# Swapping side chains on a minibinder for a Streptomyces DUF4265 protein

Target, a DUF4265 domain-containing protein from Streptomyces: MAMTDLAPFGLGRMLEQLWLRENSGGSGYEVCCVPFYAYGLSLGDVVGKSGADFIDRLIVKSGRRVLRVLFADSQDSMEARSALREAVAEVGLLSEWNGDRHVAIDVPGNAMMQRVFDSVREDVAAGNAFWEWGDSKVFETI

Starting minibinder, 66 residues: MRYEFTLPFGEGRTVSASADVDLDTAEDRPYRLIIQYDDDGDLDLKEVVEKMEEKFEKWLDEVLNR

Computed backbone of the complex, before any changes:
Amino acid sequence: MAMTDLAPFGLGRMLEQLWLRENSGGSGYEVCCVPFYAYGLSLGDVVGKSGADFIDRLIVKSGRRVLRVLFADSQDSMEARSALREAVAEVGLLSEWNGDRHVAIDVPGNAMMQRVFDSVREDVAAGNAFWEWGDSKVFETI
Amino acid sequence: MRYEFTLPFGEGRTVSASADVDLDTAEDRPYRLIIQYDDDGDLDLKEVVEKMEEKFEKWLDEVLNR
Repeated sequence: MAMTDLAPFGLGRMLEQLWLRENSGGSGYEVCCVPFYAYGLSLGDVVGKSGADFIDRLIVKSGRRVLRVLFADSQDSMEARSALREAVAEVGLLSEWNGDRHVAIDVPGNAMMQRVFDSVREDVAAGNAFWEWGDSKVFETI
Repeated sequence: MRYEFTLPFGEGRTVSASADVDLDTAEDRPYRLIIQYDDDGDLDLKEVVEKMEEKFEKWLDEVLNR
């Protein structure tokens, strides 16, 4: 595993740990989790490390994307979170939750995402949910 | 399962970390650390990472009865 420094993305004083496995070619490491905060990194990407502890370069893109959804801190968002979970399951996507209000969804290159977007449409319009693509910025390091 | 904690790093500074743990995969990918710290100049980020990892590994050993 290794840390990603989030400062280049405007998230100063934050580190995100990612799980890595050795790349089958023996060069670099494959990302084996769905990033919550790091931009430009996705499941299956091949990365390099600076020493043992920090990811310092992107080597190969997997072709997968990450969709992140953040729900407002309100009790009213519980039904919206359930609707999102159901949509993700119906499409057959992998997801990881950071707490109970923040989810990172793995998106294969040909995934049909309409059900996922529809599930949160009203909450986004009301300002109770927000989403972003994880590749809205390129990966970079300090 | 969610786990959160804060560690002191001298001179009144603290570092916070959180992790969600999926016990079904805990042997391979036991946690996902998010670390937040105050940038008051001289924190050794390598030391922060190592201490946070050590803390979560000890907690995980307790949860798994290891």

The binder's third strand and the loop before it pair with the target's backbone at R13, L15 and Q17. From that loop, binder R32 reaches target E16 and E96, while binder R2 and D20, on the first two strands, meet target N98 and G99.

All structures and outcomes here come from computation, not from an assay. Each round makes swaps in the incumbent, the best design so far. Residues are the binder's unless marked as the target's.

## Round 1

How would R32H with I35K change the binder's engagement with the target?

Prediction: It weakens engagement greatly, and the starting design stays.

R32 forms salt bridges with target E16 and E96, and I35 rests against target M3 and L15. The variant cannot be placed reliably. Histidine is probably too short and too weakly charged to replace arginine, while lysine brings charge to a greasy patch.

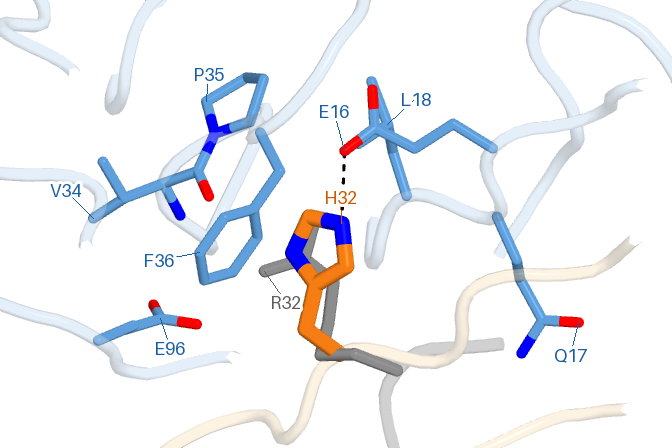
R32H near target E16, F36 and E96, with the old side chain gray, the new one orange and target residues blue. Each close-up shows one of several predicted models, with close polar atoms joined by dashes; some don't hold up in repeat predictions, and the text doesn't count them.

## Round 2

How does the D28F, L33S variant stack up against the incumbent?

Prediction: Far behind it, so both swaps are dropped.

In the loop, D28 only grazes target W19, whereas L33 lies against target M3 and Q17 and pairs with the latter's backbone. No dependable pose emerges. Losing leucine's nonpolar bulk is a plausible cause, though D28F may contribute.

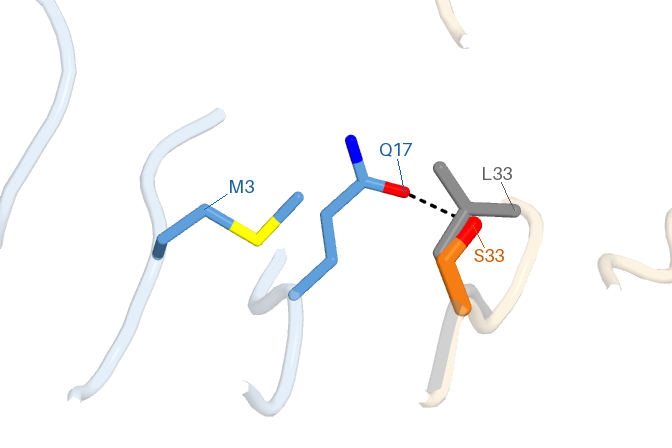
L33S beside target M3 and Q17.

## Round 3

After Y31R and R32K, does predicted binding go down?

Prediction: No, it stays about level, and the incumbent remains.

R31 keeps the backbone hydrogen bond to target W19 but loses tyrosine's packing against target M1 and W19. K32 retains the salt bridge to target E96 and contact with target C33 and F36, giving up the bridge to target E16. A long, positive side chain seems to cover much of this loop position's job.

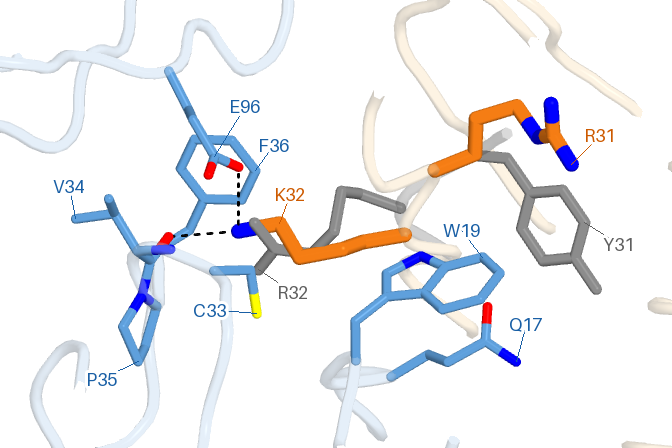
R32K and Y31R with target W19, C33, F36 and E96.

## Round 4

Do Y31H and L33F make this a weaker binder in the model?

Prediction: Yes, weaker, and neither is kept.

Y31 lies against target M1 and W19, and L33 against target M3 and Q17. The variant's placement is uncertain. Since position 31 accepts arginine in round 3, suspicion falls on phenylalanine, which may be too bulky beside the paired backbones.

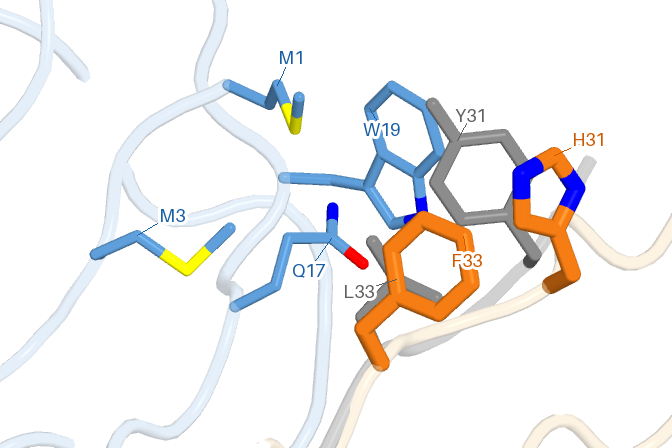
L33F and Y31H with target M1, M3, Q17 and W19.

## Round 5

How would Q36E with D38N change engagement with the target?

Prediction: It strengthens engagement, and this variant becomes the incumbent.

On the third strand, E36 leans on target M14 as glutamine does, and N38, like aspartate, only brushes target R13. Moving a negative charge along the strand may help, but the contacts do not explain the gain.

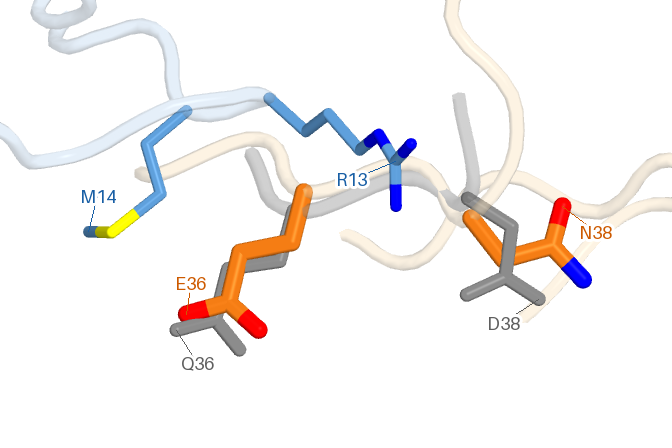
Q36E and D38N beside target R13 and M14.

## Round 6

How does the Y37D, D39Y variant compare with the incumbent?

Prediction: Behind it, so the incumbent holds.

Binder Y37, on the third strand, pairs with the backbone of target R13 and packs against target R13 and L15. D37 hardly reaches target R13, although Y39 in the following loop gains a backbone hydrogen bond to it. That bond apparently cannot replace the lost pairing and packing.

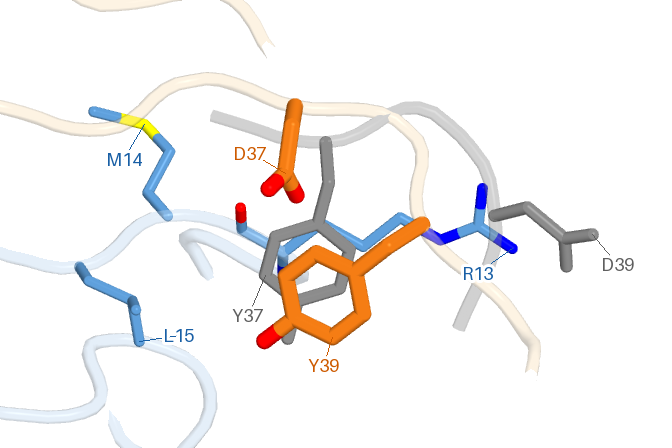
Y37D and D39Y with target R13, M14 and L15.

## Round 7

After I34D and Y37F, does predicted binding fall?

Prediction: Yes, steeply, and both swaps are discarded.

I34, on the third strand, sits against the target's E16 and Y37. The variant has no reliable pose. Aspartate would remove nonpolar contact and set one acid beside another, which seems more disruptive than removing the hydroxyl from binder Y37.

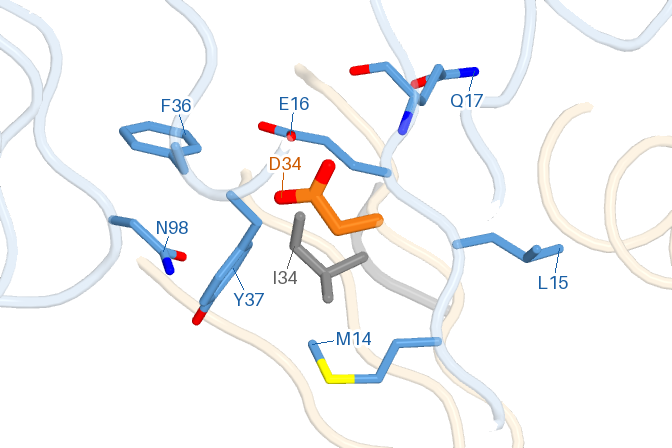
I34D, with the variant laid onto the earlier design's pose, near target E16, F36 and Y37.

## Round 8

Are D20N and E53H expected to make a weaker binder?

Prediction: Yes, weaker. The incumbent stays.

N20 keeps aspartate's hydrogen bond to the backbone of target G99 and adds one to target N98, while R2 loses its own bond to that residue. On the helix, H53 settles against target M1, which E53 only skims. These trades do not single out a cause.

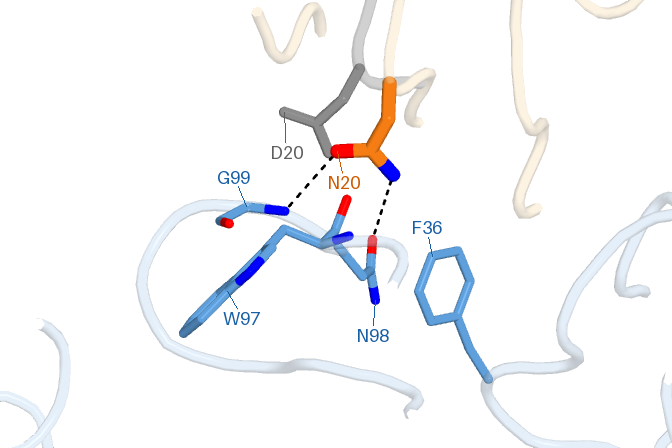
D20N near target W97, N98 and G99.

## Round 9

How would D28E with K58E alter engagement?

Prediction: It strengthens engagement, and both swaps carry forward.

Neither loop position 28 nor helix position 58 touches the target steadily, before or after. Elsewhere, R2 gains contact with target G99, R32 with target Q17 and K46 with target D53. A like-charge approach between E50 and target D53 disappears, as does contact between V49 and target F54. The benefit is presumably indirect.

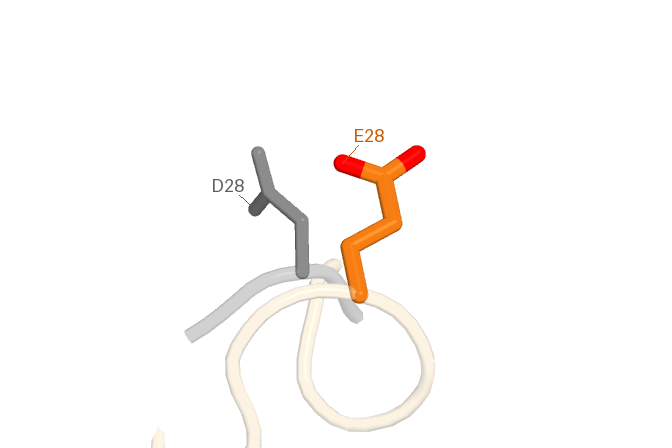
D28E, with no target residue close enough to be drawn.

## Round 10

How does the D20V, D40E variant stack up against the incumbent?

Prediction: Far behind it, and neither swap survives.

V20 still touches target N98, but its nonpolar side chain cannot hydrogen-bond to target G99, and R2 loses its bond to target N98. In the loop, E40 gives up the contact D40 makes with target R13. Losses at either site could be responsible.

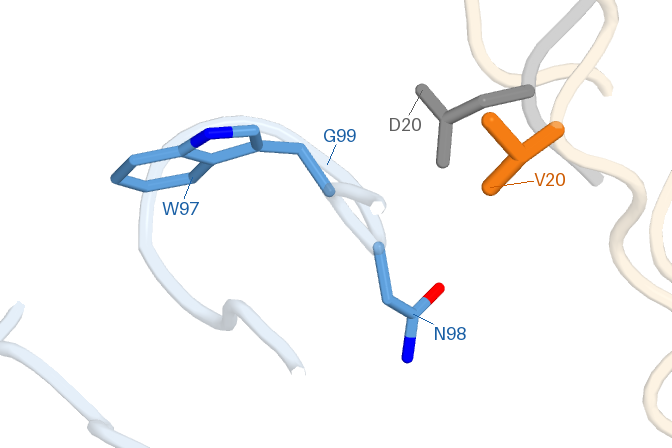
D20V beside target W97, N98 and G99.

## Round 11

After D20N and E53N, does modelled binding go down?

Prediction: No, it stays roughly level. The incumbent is retained.

N20 again bonds to target N98 and G99 as R2 loses its bond to target N98. N53 preserves the hydrogen bond that E53 now makes to target Q17. This suggests that histidine at 53 accounts for round 8, although the incumbent has changed in between.

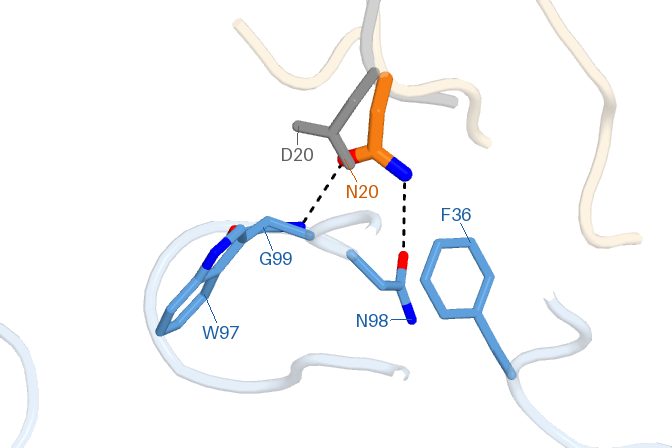
D20N with target F36, N98 and G99.

## Round 12

Do Y37L and V49P make this a weaker binder in the model?

Prediction: No, a stronger one, which becomes the incumbent.

L37 keeps tyrosine's backbone pairing with target R13 and its packing against target R13 and L15. On the helix, P49 touches target L15 as well as valine's partner, target M3. Target R13 also gains a salt bridge from D39 and a backbone hydrogen bond from L43, though a few contacts elsewhere lapse. The smaller leucine may let the following loop settle closer, but proline could share the credit.

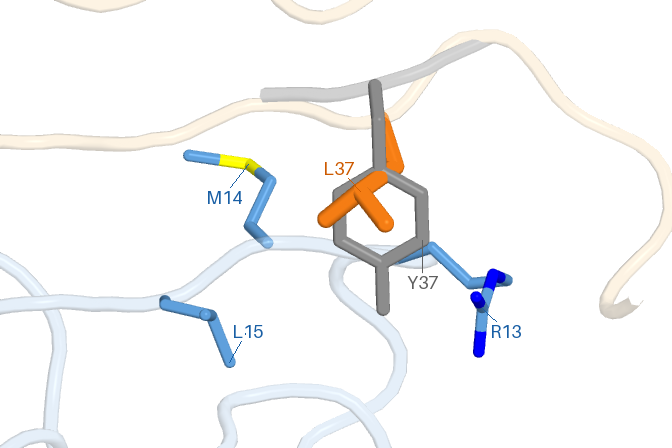
Y37L beside target R13, M14 and L15.

## Round 13

How would L37Y with E53N change engagement?

Prediction: It weakens engagement, so the incumbent stands.

Both positions keep their contacts, yet D39 and L43 lose their bonds to target R13. Because E53N appears tolerated in round 11, the likelier cause is tyrosine's larger ring disturbing the neighboring loop.

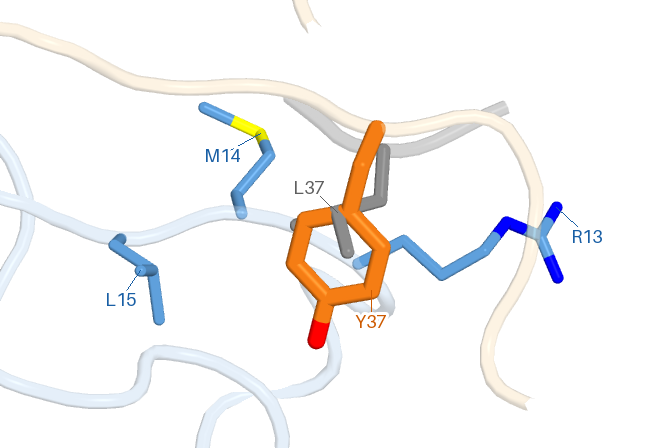
L37Y with target R13, M14 and L15.

## Round 14

Where does the R29M, L37Y variant stand against the incumbent?

Prediction: Far behind it, and both swaps are dropped.

With tyrosine back, D39 and L43 again lose their bonds to target R13. This time position 37 also leaves target L15, and E53 loses its bond to target Q17. In the loop, M29 lacks arginine's faint contact with target C32. The larger fall than in round 13 hints that R29 matters more than that contact suggests.

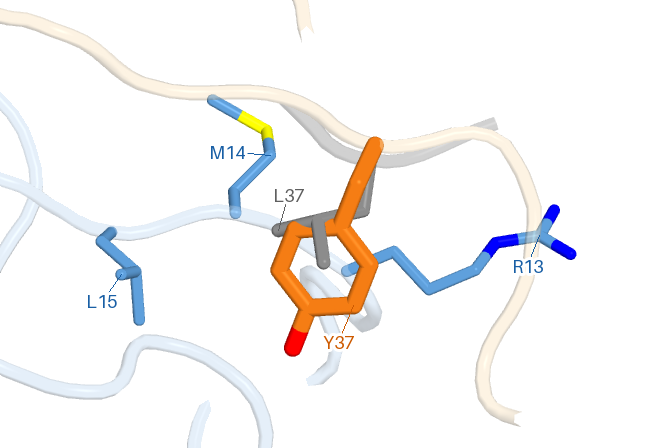
L37Y near target R13, M14 and L15.

## Round 15

After I34H and I35W, does predicted binding drop?

Prediction: Yes, sharply. Both isoleucines stay.

I34 meets the target's E16 and Y37, while I35 packs against target M3 and L15 and pairs with the latter's backbone. The variant finds no trustworthy placement. Branched isoleucines favor a strand, and the rings probably fit these spaces poorly.

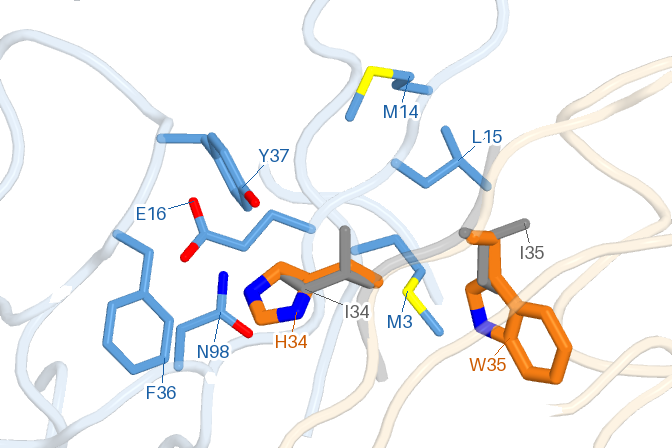
I35W and I34H among target M3, L15, E16 and Y37.

## Round 16

Are R32M and L45H expected to make a weaker binder?

Prediction: Yes, much weaker, and the incumbent remains.

R32 bridges target E16 and E96 and hydrogen-bonds to the backbone of target V34, whereas loop residue L45 only grazes target D5, R13 and F54. The variant's pose is unresolved. Methionine has length but no charge, so the contrast with lysine in round 3 points to charge, without ruling out L45H.

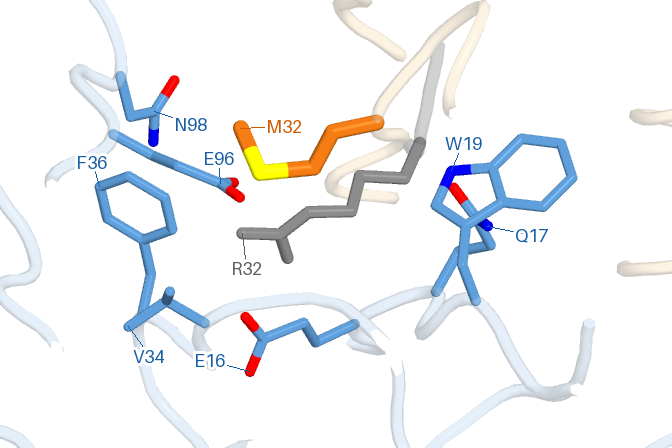
R32M near target E16, V34, F36 and E96.

## Round 17

How would K46L with E53L change engagement?

Prediction: It weakens engagement greatly, and neither swap is kept.

In the loop, L46 reaches target F54, where K46 has no steady partner. L53 exchanges the hydrogen bond to target Q17 for packing against target M1 and M3, and R32 loses its packing against target Q17 and W19. The added greasy contact seems not to repay these losses.

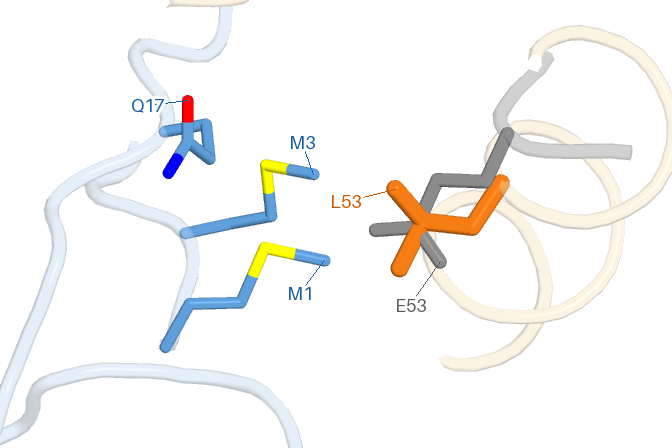
E53L with target M1, M3 and Q17.

## The final design

The best design comes from round 12: MRYEFTLPFGEGRTVSASADVDLDTAEERPYRLIIELNDDGDLDLKEVPEKMEEKFEEWLDEVLNR

It carries D28E, Q36E, Y37L, D38N, V49P and K58E. Its interface is modelled with confidence, and it is predicted to bind far better than the start.

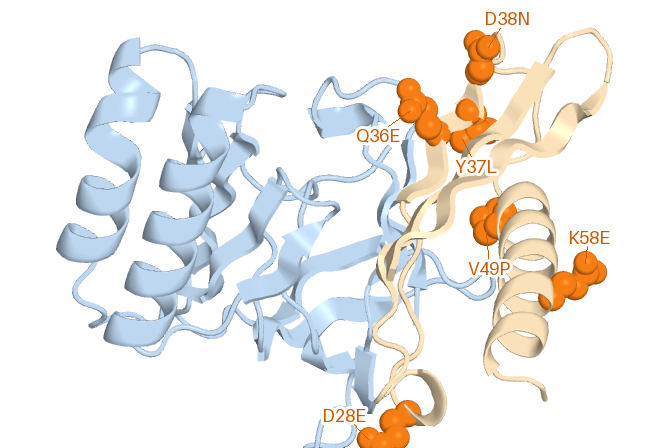
The final complex, with the target pale blue, the binder pale orange and side chains that differ from the start as orange spheres.

## What this target wants

Every swap comes with a partner, so preferences at single positions are inferences. The predictions favor an interface carried by binder residues 32 to 37, paired with the target's backbone. Position 32 suits a long, positive side chain, arginine or lysine, that reaches target E96. Positions 33, 34, 35 and 37 suit aliphatic side chains: leucine, isoleucine, isoleucine and leucine.

Around that core, they favor a small hydrogen-bonding residue at 20 for target G99, glutamate or asparagine at 53 for target Q17, and a loop that brings D39 and L43 to target R13. P49, against target M3 and L15, accompanies a gain, as do E28, E36, N38 and E58, whose roles are unclear.

The predictions disfavor removing the charge at 32, putting polar, charged or aromatic side chains at 33 to 35, replacing L37 with tyrosine or using aspartate there, and trading the hydrogen bonds at 20 or 53 for nonpolar contact.